User: A methionine on one of the target's helices sits against this nanobody's CDR2 loop. The target is a bacterial class I SAM-dependent methyltransferase.

The target sequence is MEAGIPSAWVTRWAHLVTPGAPVLDVAAGGGRHARWFAARGHAVLAVDRDADALESMSACEGIETLAADIEGAPWPVSADRRFAAVVVTHYLHRPLFAHLIDSVAPGGILIYETFAVGNGTIGKPSNPAFLLEPGELLEAVRGRLRVIAYEDGFVQTPRAAYVQRICAVHEVEAAMDRLTIGNTPPGPPRYDLAG

The starting nanobody is QVQLQESGGGLVQAGGSLRLSCAKSGRTSIILASGWFRQAPGKEREFVAAILSNGSSTNYADSVKGRFTILRDKGMNTAYLQMNSLEPEDTAVYYCAADALLSGSKDPTIFWGQGTQVTVSS

How should I read the comparisons?

Reply: All structures and changes in binding come from prediction, not experiment. Each variant is built on the best design so far and compared with it. Mutations are always in the nanobody, and numbering is sequential along each chain, not an antibody scheme.

User: What does methionine in place of Ser53, in CDR2, do?

Reply: Predicted affinity is higher, so the mutation stays. Both side chains rest on the target's Thr18, but the longer, nonpolar methionine may cover it better.

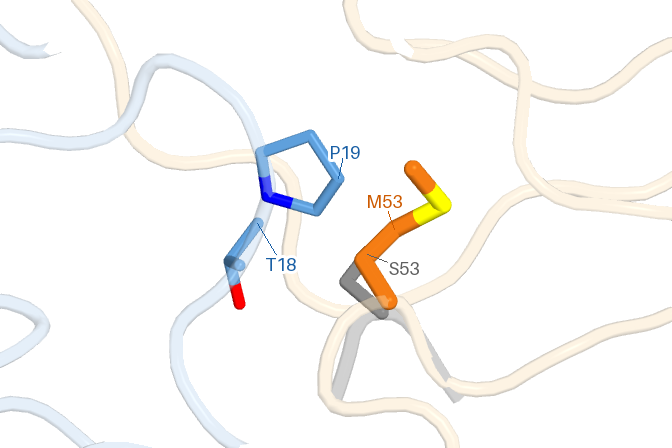
Methionine in place of Ser53 near the target's Thr18 and Pro19, with the old side chain gray, the new one orange and target residues blue. These views use one predicted model apiece and draw its polar contacts as dashes; the description keeps to bonds found in a majority of the models.

User: And isoleucine in place of Leu32, in CDR1, with aspartate in place of Leu52, in CDR2?

Reply: Computed binding goes down sharply, and no reliable complex emerges. The leucines share the target's Val172 and Ala175, with Leu32 also reaching Pro106 and Leu52 reaching Met176. A charge on this nonpolar patch is the likelier problem, though neither mutation is tested alone.

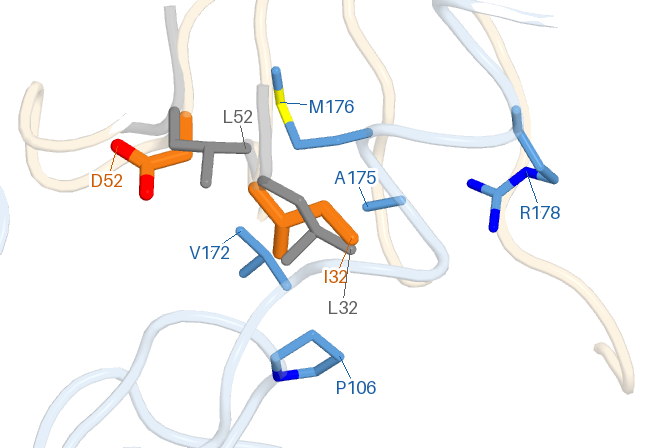
Isoleucine in place of Leu32 and aspartate in place of Leu52, with the target's Pro106, Val172, Ala175 and Met176.

User: What about aspartate in place of Ile30, valine in place of Ile51, glutamine in place of Ser57 and lysine in place of Asp99, spanning all three CDRs?

Reply: This variant is far less likely to bind, by the model, which cannot place it confidently. Ile30 normally lies on the target's Ala21, Pro22 and Phe83, a poor setting for a charge. Asp99 forms a salt bridge with the target's Arg178, which lysine would probably repel. Ile51 and Ser57 only graze the target.

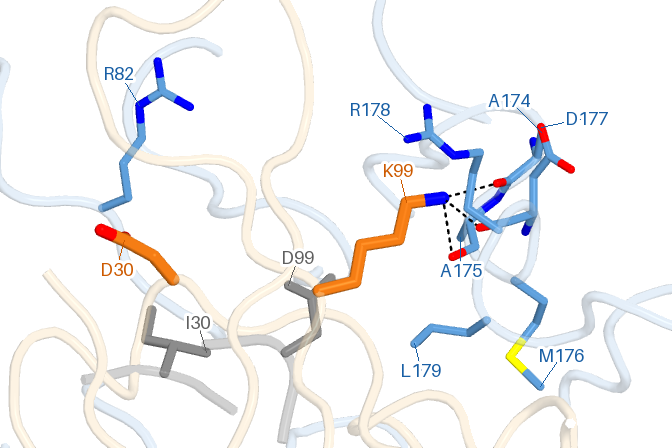
Lysine in place of Asp99 and aspartate in place of Ile30, with the target's Arg82, Arg178 and Leu179.

User: Suppose we put aspartate in place of Thr28, threonine in place of Ser34, arginine in place of Ser57 and glutamate in place of Asp107?

Reply: Computed binding goes up, and all four carry forward. Arg57 forms a salt bridge with the target's Glu173, hydrogen-bonds to its Gly187 backbone and lies along Pro188 and Pro189, while the nanobody's Asn59 loses a hydrogen bond. Position 34, in CDR1, still just brushes the target's Leu179; positions 28, in CDR1, and 107, in CDR3, make no lasting contact. Arginine changes the contacts most, but that doesn't prove it causes the gain.

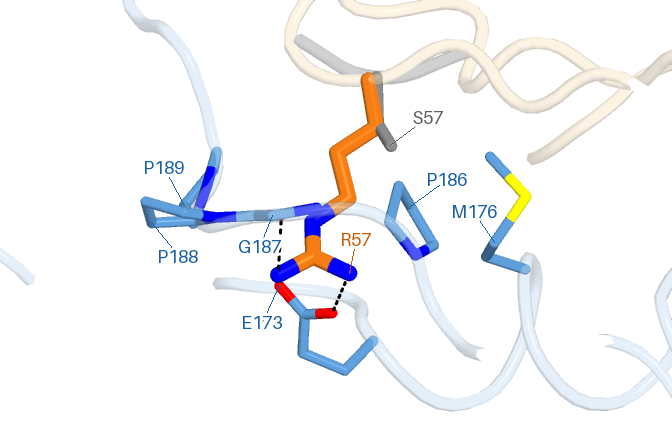
Arginine in place of Ser57, with the target's Glu173, Gly187, Pro188 and Pro189.

User: How does proline in place of Leu101, in CDR3, fare?

Reply: Predicted affinity is much lower. Leucine leans on the target's Arg82, whereas proline only skims Arg178. The nanobody's Ala33 and Ile110 also lose contacts with the target's helix, suggesting that proline's rigid backbone reshapes the loop.

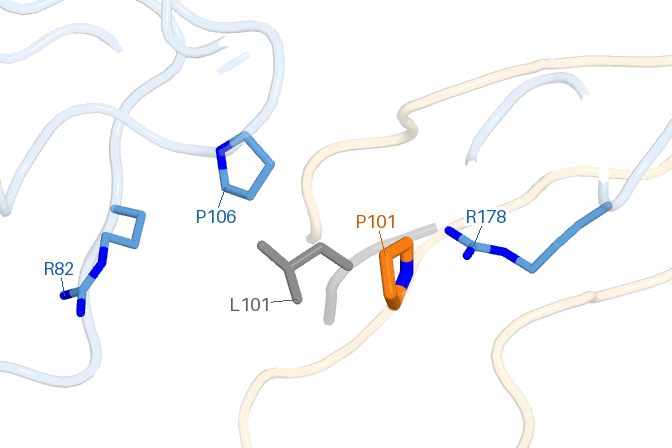
Proline in place of Leu101, with the target's Arg82, Pro106 and Arg178.

User: And histidine in place of Arg57?

Reply: Computed binding is about unchanged, so arginine stays. Histidine settles on the target's Met176 and Pro189, giving up the salt bridge and backbone hydrogen bond. Those bonds appear dispensable, perhaps because the new packing compensates.

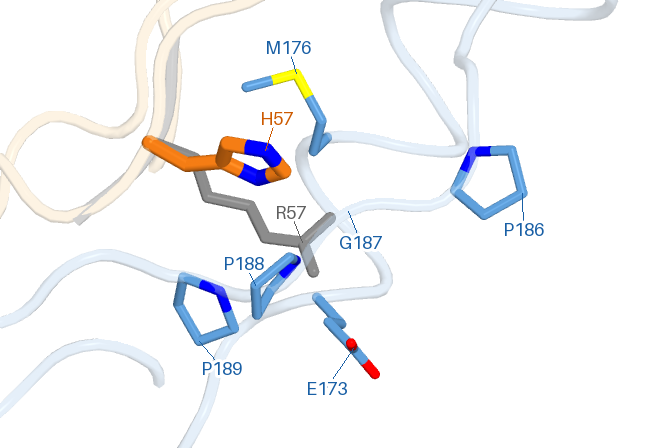
Histidine in place of Arg57, with the target's Glu173, Met176 and Pro189.

User: What happens with isoleucine in place of Asn54, in CDR2?

Reply: The model makes binding far less likely. Asparagine hydrogen-bonds to the target's Gly107 backbone. Isoleucine touches more of the target, including Leu16, Val169 and Tyr191, but cannot make that bond. Nearby, the nanobody's Met53 leaves the target's Thr18, and Ser56 loses its hold on Arg190 and Tyr191. Extra packing seems a poor trade for a well-placed polar bond.

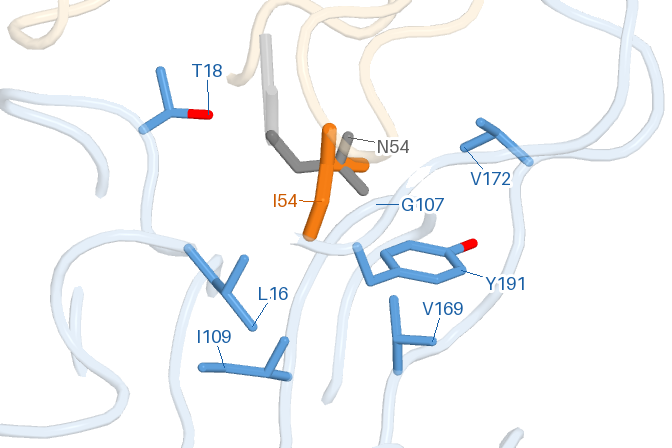
Isoleucine in place of Asn54, with the target's Leu16, Gly107, Val169 and Tyr191.

User: What about serine in place of Arg57, with valine in place of Ser103, in CDR3?

Reply: Predicted affinity is higher, making this the best design so far. The restored serine makes little contact, but the nanobody's Asn59 regains its hydrogen bond to the target's Thr184 backbone. Val103 grazes the target's Asp80, and neighbouring Gly104 gains a backbone-to-backbone hydrogen bond with that residue. Either mutation could be responsible.

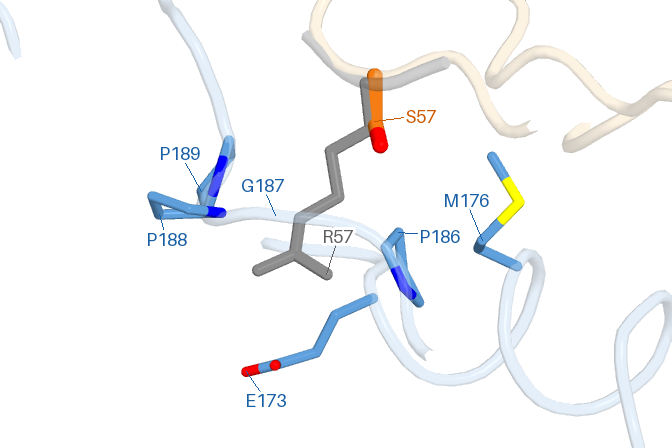
Serine in place of Arg57, with the target's Glu173, Met176 and Pro186.

User: And glutamate in place of Ser57 with isoleucine in place of Asn59, both in CDR2?

Reply: Computed binding goes down steeply. Glutamate gains a hydrogen bond to the target's Gly187 backbone. Isoleucine keeps packing against the target's Met176 and Pro186 but loses Thr180 and the Thr184 hydrogen bond. Earlier designs manage without that bond, so its loss is probably not the whole explanation.

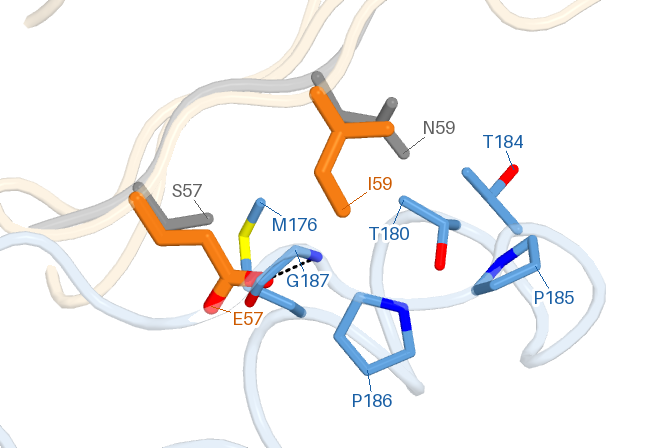
Isoleucine in place of Asn59 and glutamate in place of Ser57, with the target's Met176, Thr184, Pro186 and Gly187.

User: How about glycine in place of Met53 and leucine in place of Ser57?

Reply: This pair is less likely to bind, by the model. Leucine adds packing on the target's Met176, Pro186 and Pro189, while glycine swaps side-chain contact with Thr18 for a backbone hydrogen bond. Losing methionine's cover may matter, and the nanobody's Gly104 also loses its hydrogen bond.

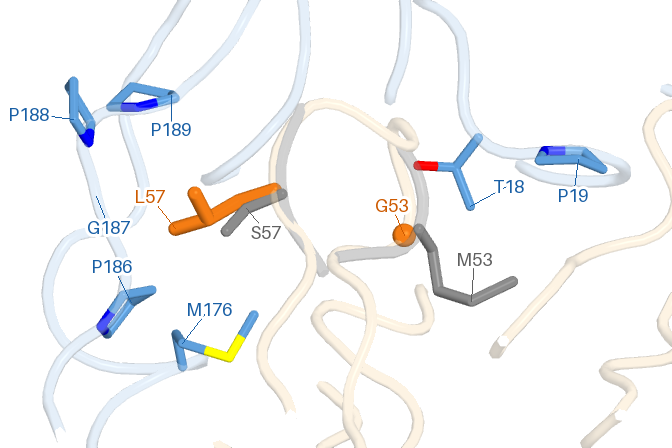
Leucine in place of Ser57 and glycine in place of Met53, with the target's Thr18, Met176, Pro186 and Pro189.

User: What comes of threonine in place of Ile30, tyrosine in place of Thr34, valine in place of Asn54 and histidine in place of Leu101?

Reply: Predicted affinity is far lower. Thr30 slips off the target's Pro22 and Phe83, and Val54 touches Tyr191 instead of bonding to Gly107. His101 packs against the target's Arg82 and Pro106, while Tyr34 hardly reaches Leu179. The loss at position 54 echoes the isoleucine variant, but the blame may be shared.

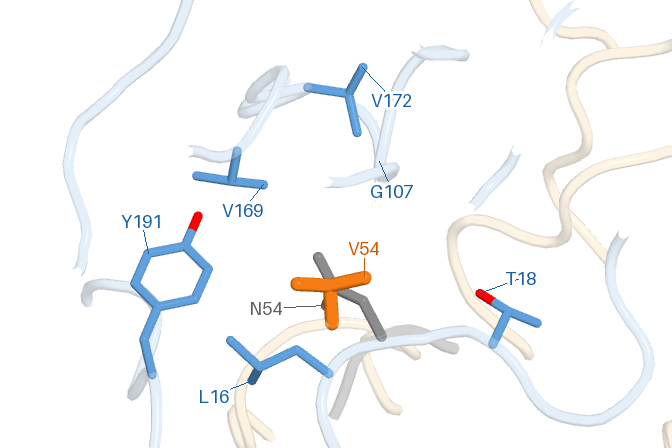
Valine in place of Asn54, with the target's Gly107 and Tyr191.

User: And threonine in place of Ile30 with threonine in place of Ser56, in CDR2?

Reply: Computed binding goes down. Thr56 keeps the backbone hydrogen bond to the target's Arg190 and adds some packing, but Thr30 has no stable contact. Uncovering the target's Pro22 and Phe83 is a plausible cause, though the nanobody's Arg72 and Gly104 lose hydrogen bonds too.

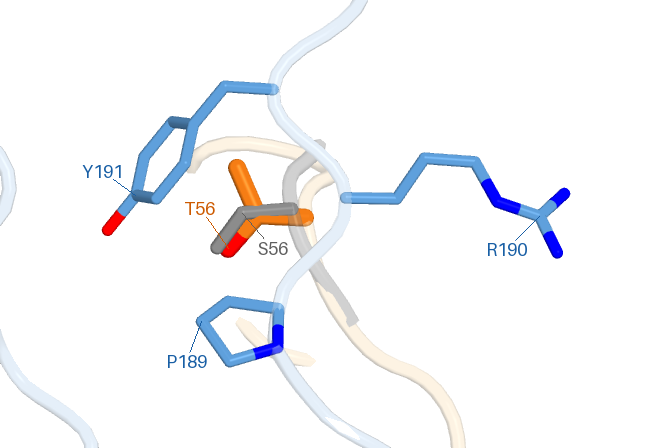
Threonine in place of Ser56, with the target's Pro189, Arg190 and Tyr191.

User: What about leucine in place of Ile30, leucine in place of Ile31, tyrosine in place of Gly55 and aspartate in place of Leu101?

Reply: Binding becomes much less likely, by the model, with no dependable arrangement to inspect. Apart from Ile30, the original residues touch the target only lightly. Tyrosine might crowd the CDR2 turn beside the target's Arg190, or aspartate might suit its Pro106 poorly, but the contacts cannot settle it.

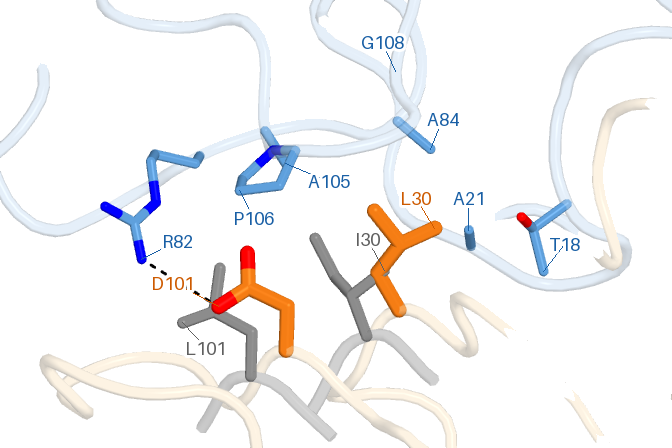
Leucine in place of Ile30 and aspartate in place of Leu101, with the target's Ala21, Arg82 and Pro106.

User: What does glutamine in place of Asn54 do?

Reply: Predicted affinity is much lower, and the binding position becomes uncertain. Glutamine offers the same amide one carbon farther out, so the bond to the target's Gly107 probably depends on reach as well as chemistry.

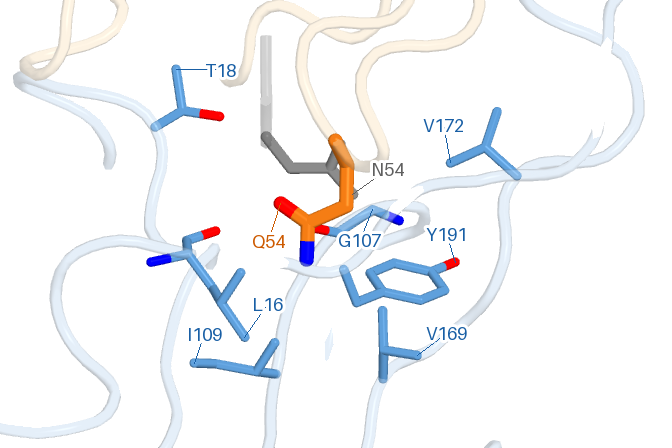
Glutamine in place of Asn54, with the target's Leu16, Gly107 and Tyr191.

User: And glutamate in place of Leu32, tyrosine in place of Ile51, lysine in place of Ser57 and asparagine in place of Ser105, in CDR3?

Reply: Computed binding goes down a long way. Glu32 keeps the target's Pro106 but loses Val172 and Ala175, consistent with that patch disfavoring charge. Tyr51 makes no lasting contact, Lys57 shifts to the target's Pro188 and Pro189, and position 105 loses its backbone hydrogen bond to Arg82. Several of these changes could contribute.

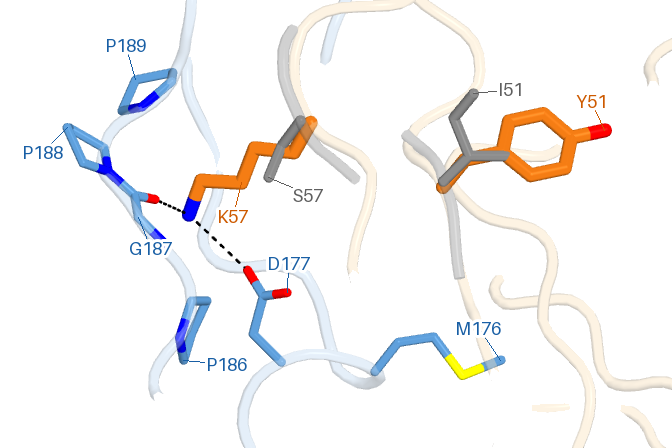
Lysine in place of Ser57 and tyrosine in place of Ile51, with the target's Met176, Pro188 and Pro189.

User: How about aspartate in place of Asn54 with glutamate in place of Asp99?

Reply: The variant is far less likely to bind, by the model, and finds no convincing fit. Aspartate lacks the amide that probably donates the hydrogen bond to the target's Gly107. Glutamate keeps the charge that pairs with the target's Arg178 but may be too long. Their effects can't be separated.

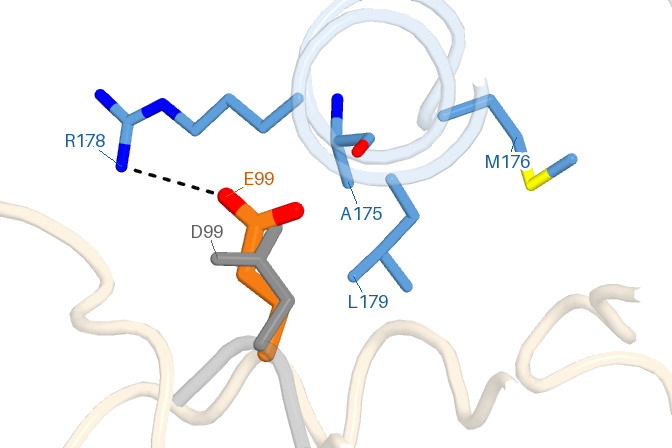
Glutamate in place of Asp99, with the target's Ala175 and Arg178.

User: Which design comes out best overall?

Reply: The one that adds Val103 and restores Ser57, while keeping Asp28, Thr34, Met53 and Glu107. Its predicted affinity is far higher than the starting nanobody's, and its interface is modelled with confidence.

Its sequence is QVQLQESGGGLVQAGGSLRLSCAKSGRDSIILATGWFRQAPGKEREFVAAILMNGSSTNYADSVKGRFTILRDKGMNTAYLQMNSLEPEDTAVYYCAADALLVGSKEPTIFWGQGTQVTVSS

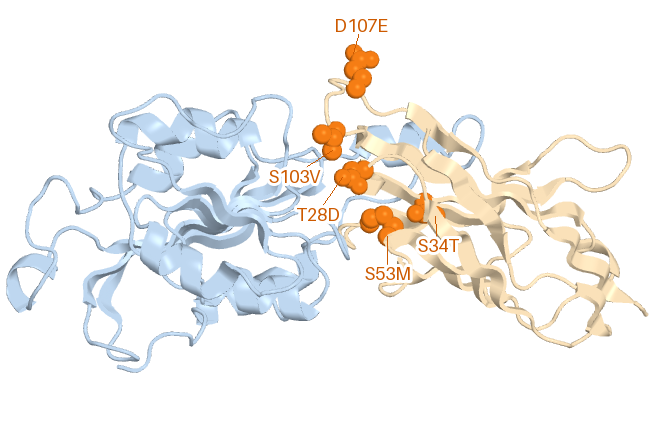
The whole final complex, with the target pale blue, the nanobody pale orange and side chains that differ from the start as orange spheres.

User: So what does this target want from a binder?

Reply: The predictions favor nonpolar cover for the target's Val172, Ala175, Met176 and Leu179, supplied by Leu32, Ala33, Ala50, Leu52 and framework Phe37. They also favor Ile30 against the target's Pro22 and Phe83, and methionine over serine at position 53, beside its Thr18.

Among polar contacts, the clearest preference is for Asn54 at the target's Gly107 backbone. The best design also pairs Asp99 with the target's Arg178, and bonds Ser56, Asn59 and Gly104 to the target's backbone. Position 57 accepts serine, arginine or histidine, and more contact there doesn't reliably improve predicted binding.

The predictions argue against replacing Asn54 or putting proline at position 101. Less certainly, since these mutations come in groups, they argue against charge at positions 32 and 52, polar side chains at 30 and a positive charge facing the target's Arg178.